The target is a YafO family toxin from a type II toxin-antitoxin system of Proteus.

Target sequence: MTQISIHPDIEYKTIANEYAHLLKLWKEDNILSNYLGSNGRWENNAKLCQSLISKIHIRMPLEPGWNKKIPQIQRKSNHYLVCCQHWLYPNRYQIIAIMSPNAHEIAKTSFLAVLEKRAEEFQNNF

Starting antibody Fv, with heavy (HC) and light (LC) chains each numbered sequentially: VH: QVQLQESGPGLVKPSQTLSLTCSFSGFSLTTSDYSVGWIRQPSGKGLEWLAHINYEDEKHYNPSLKSRLTISKDTSKNQVSLKITSVTAADTAVYFCARWDNKRYHYDSWGQGTLVTVSS VL: DIQMTQSTSSLSASVGDRVTITCRASQSIIYFLNWYQQKPGKAVKLLIYWAGYLQSGVPSRFSGSGSGTDYTLTISSLQQEDFATYFCQQFKADPITFGQGTKLEIK

This is the structural model for those sequences.
């Protein structure tokens, strides 16, 4: 049973709560919302990758969802839903950030250290 | 304390340009947190969204009115302005400015509105 | 454009009543809906956002629910200050659109 929690310090709490339902449907039932896009494991950042942190491109309200014909890997945007998978309990995930707007720019800042810290807190919670 | 206040001419003749100013306090258009928008309400009826402007000067207009609308801001004065060209009686309404929360997607603070009447 | 329809333009109710106001979208808006309260001479007030979240400072007697195209605002025990006009608003797609309003009158 997939469990999705939300980091308490997340700034976009309303969006995180609603998109957690979309994430659960995808992870548990393989039902992909047209508001969820490409899923990256931060392959170019070893610390984030080793912390089991991934970024999911998302569409925001007032934006159209992706056409269902577009493969997930091609669905790119400048808004990220950032989650991590628990190292011991693979069905447990936590949404640790919503990076919006300008996710690509935010990803070049010290905010990545915040992601590392939030992931560590989750990974140490049994 | 967040406050917004509309000011406008009260009466405008047909075919002229209607100019409105929103003065606000308790926040500024300096970060991605907020936009300021304009909404109008003809007498006895519903609300019609007109336009938004954000801190980067990105502008969004109601497509049905876009050719007649111009939104602008003066960040240092905490003011947002709206112009509507070529007005007719159909533009008679109460005009509101409001703060849009870009993270929660709602209008969380509104002005009290200003009535504009288009009449010869 | 997404049309928002509030099929009831006015309702009469007494203090203490449970009141439900409905709003229908012309297409699914997947919870991207807000509720506002308007009183004459006062600024419009946000009540409910994202269909069901209560805005800070709004009394708990207000609640929202719904999904897809059909949404409701409920006042569990009507108070004197709740007599007002209520609007729904979608934010799924540009342009932002509002319902026509439902006026809640005393009696």
């Amino acid at each position: 049973m997939t469990q999705i929690s939300i980091h308490p310090d997340i700034e976009y709490k309303t969006i995180a709560n609603e998109y957690a339902h979309l994430l659960k449907l995808w992870k548990e039932d393989n039902i992909l919302s047209n508001y969820l896009g490409s899923n990256g494991r931060w392959e170019n950042n070893a610390k984030l990758c080793q912390s089991l942190i991934s970024k999911i491109h998302i569409r925001m309200p007032l934006e159209p969802g992706w056409n269902k014909k577009i493969p997930q890997i091609q669905r790119k945007s400048n808004h990220y839903l950032v989650c991590c998978q628990h190292w011991l309990y693979p069905n447990r995930y936590q949404i640790i950030a919503i990076m919006s707007p300008n996710a690509h720019e935010i990803a070049k800042t010290s905010f990545l250290a915040v992601l590392e810290k939030r992931a560590e807190e989750f990974q140490n919670n049994f | 304390q967040v406050q917004l206040q509309e000011s406008g001419p009260g009466l405008v003749k047909p075919s002229q340009t209607l100019s409105l100013t929103c003065s606000f306090s308790g926040f500024s258009l300096t970060t991605s947190d907020y936009s300021v928008g304009w909404i109008r309400q003809p007498s006895g009826k519903g609300l019609e969204w007109l336009a938004h402007i954000n801190y980067e000067d990105e502008k969004h207009y109601n497509p049905s009115l876009k050719s007649r609308l111009t939104i602008s801001k003066d960040t240092s004065k905490n003011q947002v302005s709206l112009k509507i060209t070529s007005v007719t009686a159909a533009d008679t309404a109460v005009y509101f400015c409001a703060r849009w929360d870009n993270k929660r997607y709602h209008y969380d603070s509104w002005g009290q509105g200003t009535l504009v009447t288009v009449s010869s | 454009d997404i049309q928002m329809t509030q099929s009831t333009s006015s309702l009469s109710a007494s203090v203490g009543d449970r009141v439900t106001i409905t709003c229908r979208a012309s297409q699914s808006i997947i919870y991207f809906l807000n509720w506002y309260q308007q009183k004459p001479g006062k600024a419009v007030k946000l009540l409910i956002y994202w269909a069901g979240y209560l805005q800070s400072g709004v009394p708990s007697r207000f609640s929202g629910s719904g999904s897809g195209t059909d949404y409701t605002l409920t006042i569990s025990s009507l108070q004197q200050e709740d007599f007002a006009t209520y609007f729904c608003q979608q934010f799924k797609a540009d342009p932002i659109t509002f319902g026509q309003g439902t006026k809640l009158e005393i009696k």

All structures and binding outcomes here are predictions from modeled complexes, not measurements.

The first variant is HC Y105M, in CDR-H3, where the tyrosine rests against a largely nonpolar patch of target I15, M60, P61 and L62. Under this change, the interface is predicted to become weaker. The variant cannot be placed reliably on the target, so its contacts are unknown. Methionine is hydrophobic, but its flexible chain probably covers the patch less well than a broad, rigid ring. The starting sequence remains the working design.

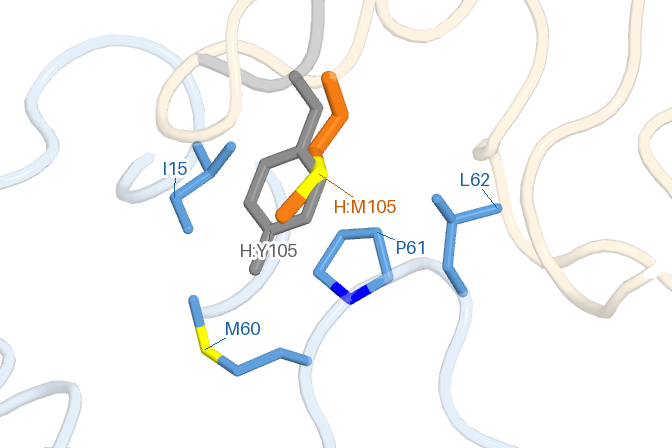
HC Y105M beside target I15, M60, P61 and L62, with the old side chain gray, the new one orange and target residues blue. Only one of the repeated predictions is pictured each time, with dashes for its possible hydrogen bonds; the text follows the consensus of the predictions, so the two can differ.

LC D94Y replaces a CDR-L3 aspartate that only grazes target L62. This variant's affinity is estimated to be higher than that of the working design. The tyrosine lies against L62, and an aromatic face is likely a better neighbor for leucine than a carboxylate that prefers water. LC D94Y is carried forward.

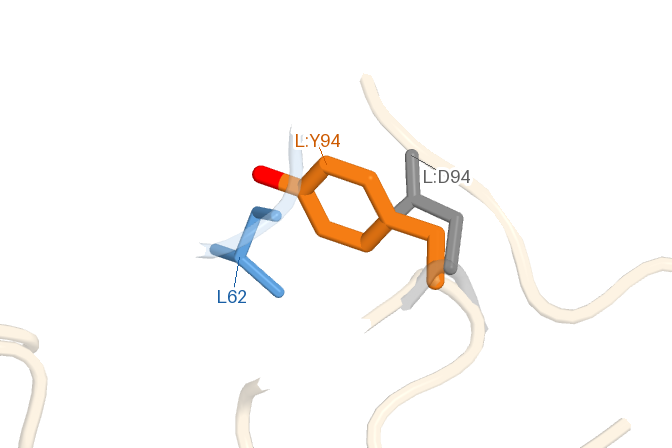
LC D94Y beside target L62.

LC F91S/Y94E alters two CDR-L3 rings. LC F91 contacts target P61 and forms a backbone-to-backbone hydrogen bond with target L62, while LC Y94 leans on that same leucine. Predicted affinity after the pair stands far below that of the working design. No dependable binding geometry emerges. A small polar residue and an acid plausibly leave the nonpolar loop uncovered, though their separate effects cannot be read from this variant. Neither is kept.

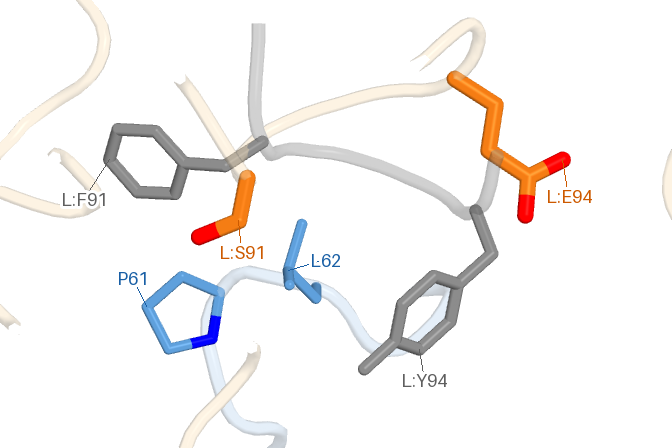
LC F91S/Y94E with target P61 and L62.

LC F91V changes only the phenylalanine that meets target P61 and bonds to the backbone of L62. The prediction for this variant is a large loss in affinity. The modeled complex is too uncertain to assign contacts. Since valine is nonpolar and offers the same backbone groups, the position seems to need the size or shape of the ring as well. LC F91 stays.

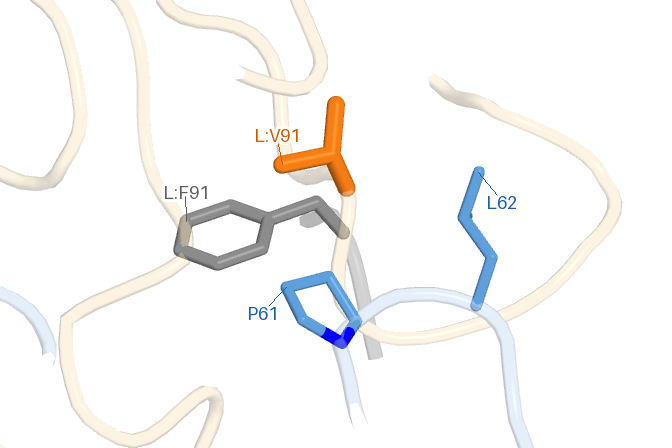
LC F91V with target P61 and L62.

HC K103M/Y105M puts two methionines into CDR-H3, replacing a lysine that lies along target Y12 and the tyrosine that covers target I15, M60, P61 and L62. In the modeled complex, this pair sharply reduces affinity. The binder's placement is unresolved. The loss is larger than with HC Y105M alone, hinting that the lysine contributes too, although that earlier variant lacked LC D94Y. The working design is unchanged.

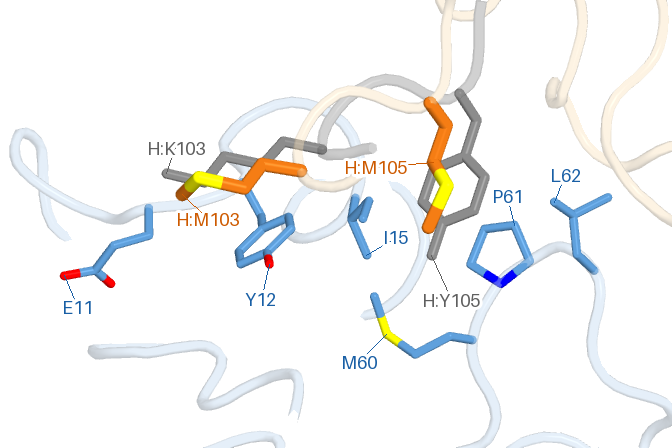
HC K103M/Y105M among target E11, Y12, I15, M60, P61 and L62.

HC K103V/LC W50H spans both chains. The HC lysine touches target Y12, and the LC tryptophan, in CDR-L2, reaches from T14, I15 and E18 on a target helix to P61 in a loop. The computed effect is unfavorable for binding. Valine still touches Y12, while histidine keeps the helix contacts and hydrogen-bonds to the backbone of T14, but no longer reaches P61.

Elsewhere, HC R104, HC Y105 and LC Y31 gain contacts with target T14, Y12 and E18, respectively. HC S32 loses target P101, and LC Y53 loses its hydrogen bond to target E18. The smaller ring may bridge helix and loop less well, but neither change is isolated, and both are dropped.

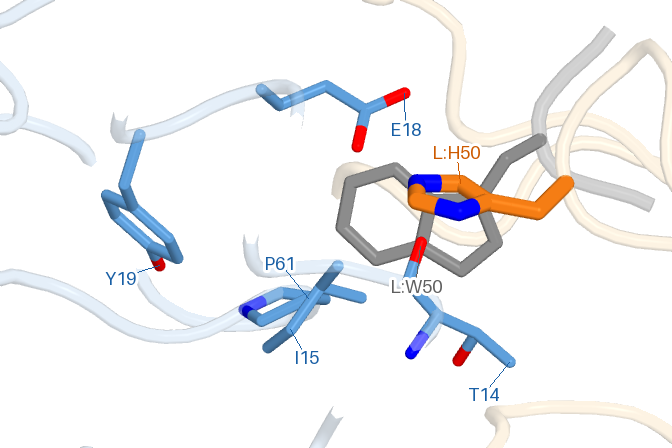
LC W50H with target T14, I15, E18, Y19 and P61.

HC S32I/LC I30V changes a CDR-H1 serine that touches target P101 and a CDR-L1 isoleucine that touches target Y35. With both changes, the interface is expected to weaken. HC I32 still meets P101, but LC V30 has no persistent contact, and the hydrogen bond from LC Y53 to target E18 disappears. Valine may be too short to reach Y35, though the added bulk at HC 32 could also be responsible. The pair is set aside.

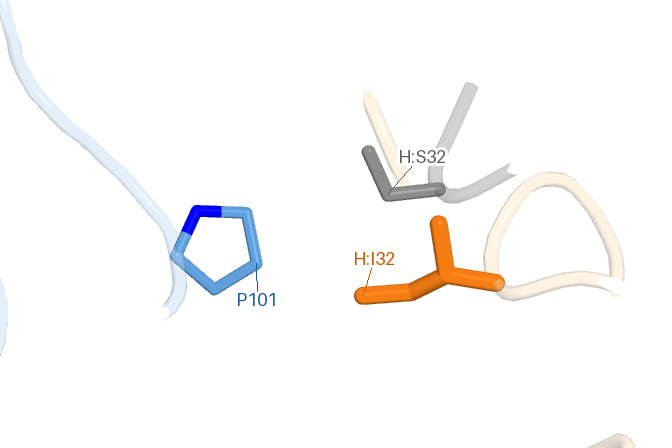
HC S32I beside target P101.

LC I96V shortens a CDR-L3 isoleucine that makes only glancing contact with target L62. Affinity is estimated to be close to that of the working design. Valine brushes L62 just as lightly, suggesting that the missing carbon does little for binding. The working design keeps isoleucine.

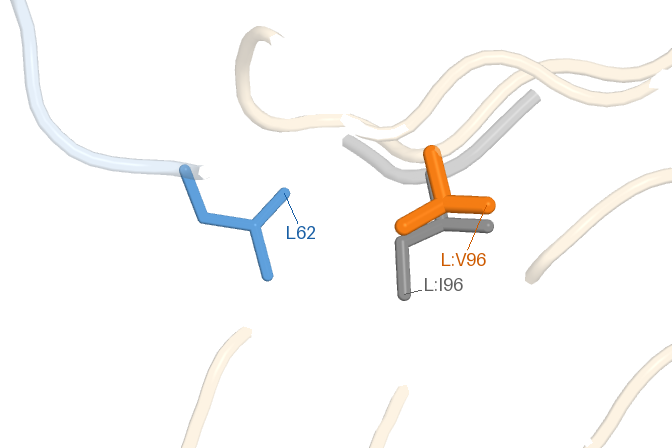
LC I96V beside target L62.

LC G52K adds a side chain to CDR-L2 where glycine has no lasting contact with the target. Modeled affinity after this change stands above that of the working design. The lysine forms a salt bridge with target E18, a helix residue already engaged by LC W50 and Y53. Its length and positive charge probably let it add an attraction from a position that was out of reach. LC G52K joins LC D94Y in the working design.

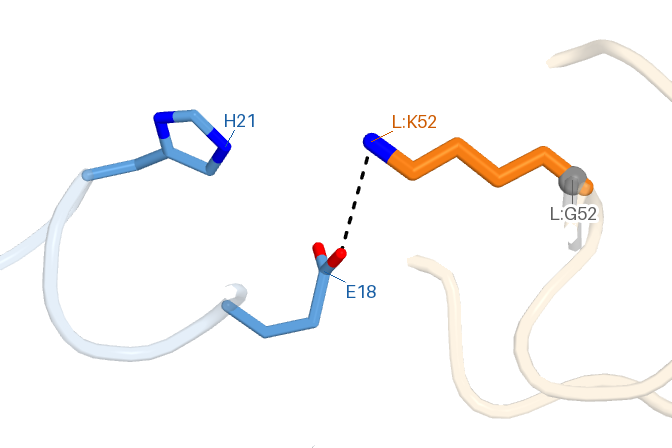
LC G52K with target E18 and H21.

LC K92H replaces a CDR-L3 lysine whose backbone hydrogen-bonds to the backbone of target L62. Evaluated against the target, the variant shows a large predicted loss in affinity. Histidine preserves that bond and adds another to target Y35, so the contacts do not explain the result. Losing the positive charge might matter, but an extra hydrogen bond evidently does not guarantee a better prediction. LC K92 is retained.

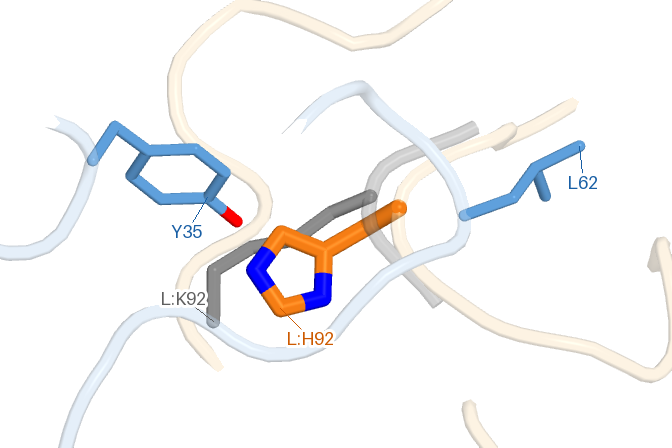
LC K92H with target Y35 and L62.

LC A93V enlarges the neighboring CDR-L3 alanine, which scarcely meets target L62. For the modeled complex, this is an affinity-reducing change. Valine skims target L62, E63 and P64 without settling firmly against any of them. Its branched side chain may disturb a stretch of the binder whose backbone bonds to L62, with little packing in return. Alanine stays.

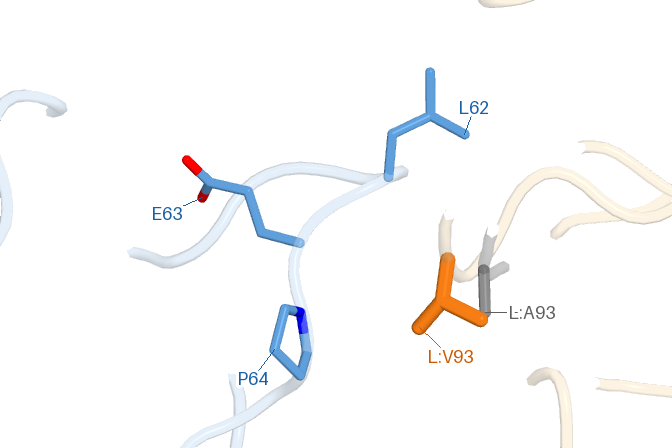
LC A93V with target L62, E63 and P64.

LC Y31T/Y94W exchanges two tyrosines, one in CDR-L1 that lightly brushes target E18 and one in CDR-L3 that rests on target L62. The predicted effect is favorable for binding. LC T31 hydrogen-bonds to E18, and LC W94 maintains the packing against L62. The short threonine may position its hydroxyl better for the carboxylate, and the larger indole may cover the leucine more fully. Either or both could account for the gain, and they are carried forward together.

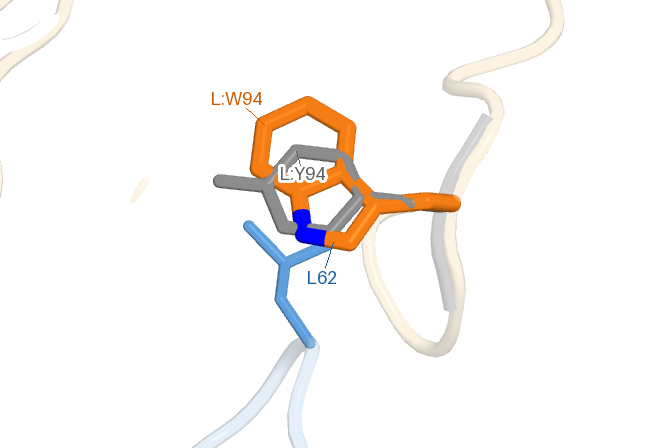
LC Y94W beside target L62.

HC Y105D places an acid in CDR-H3, where the tyrosine of the current working design contacts target I15, P61 and L62. Under this change, the computed interface becomes weaker. Aspartate retains only the P61 contact, while LC F91 picks up packing against L62. As with methionine, the likely cost is the loss of a ring wide enough to span the patch, here with the added burden of a charge beside nonpolar residues. HC Y105 remains.

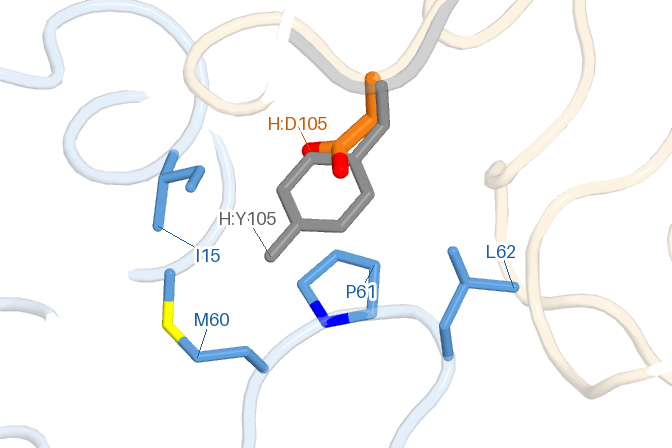
HC Y105D with target I15, M60, P61 and L62.

LC I96V returns, now in a working design that includes LC T31, K52 and W94, with the isoleucine still at the fringe of target L62. The variant's estimated affinity is about the same as that of the working design. Valine's contact is equally marginal, which again suggests that this position tolerates either residue. The change is not adopted.

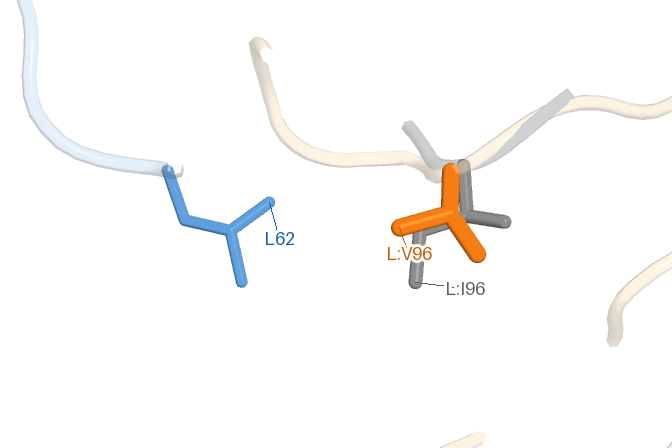
LC I96V next to target L62.

The best design overall carries LC Y31T/G52K/D94W relative to the start, with the HC unchanged. It is predicted to bind far better than the starting antibody, and its interface is modeled with confidence.

Final sequence: VH: QVQLQESGPGLVKPSQTLSLTCSFSGFSLTTSDYSVGWIRQPSGKGLEWLAHINYEDEKHYNPSLKSRLTISKDTSKNQVSLKITSVTAADTAVYFCARWDNKRYHYDSWGQGTLVTVSS VL: DIQMTQSTSSLSASVGDRVTITCRASQSIITFLNWYQQKPGKAVKLLIYWAKYLQSGVPSRFSGSGSGTDYTLTISSLQQEDFATYFCQQFKAWPITFGQGTKLEIK

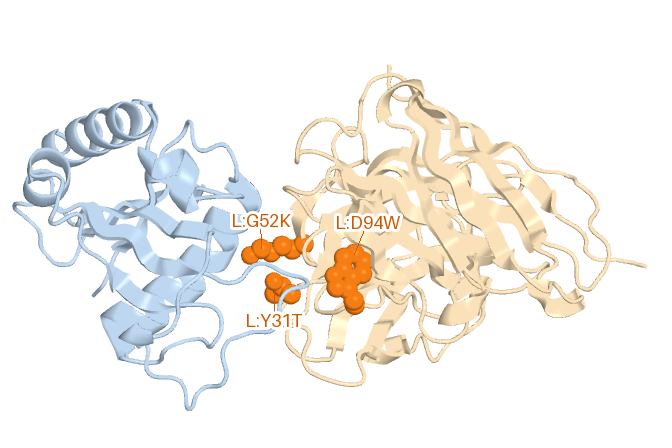
The whole final complex, with the target pale blue, the binder pale orange and the side chains of LC Y31T/G52K/D94W as orange spheres.

The predictions favor a binder that surrounds target P61 and L62 with aromatic side chains: tyrosine at HC 105, phenylalanine at LC 91, and tyrosine or tryptophan at LC 94. The backbones of LC F91 and K92 hydrogen-bond to target L62, and this part of CDR-L3 does best with lysine at 92 and a small alanine at 93. LC 96 accepts isoleucine or valine.

On the target helix, the predictions favor positive charge and hydrogen-bond donors around E18, supplied by LC K52, T31 and Y53, although only the lysine is tested alone. LC W50 links that helix to target P61, LC I30 reaches target Y35, and HC K103 and S32 meet target Y12 and P101, respectively. The case for keeping these four rests on paired changes. LC F32, against target Y35 and P61, and LC Y49, against target T14, complete the interface but are never varied.

The predictions disfavor replacing the rings at HC 105 and LC 91 with smaller or more flexible side chains, even hydrophobic ones. They also argue against acids beside target P61 and L62, histidine at LC 92 and branched bulk at LC 93.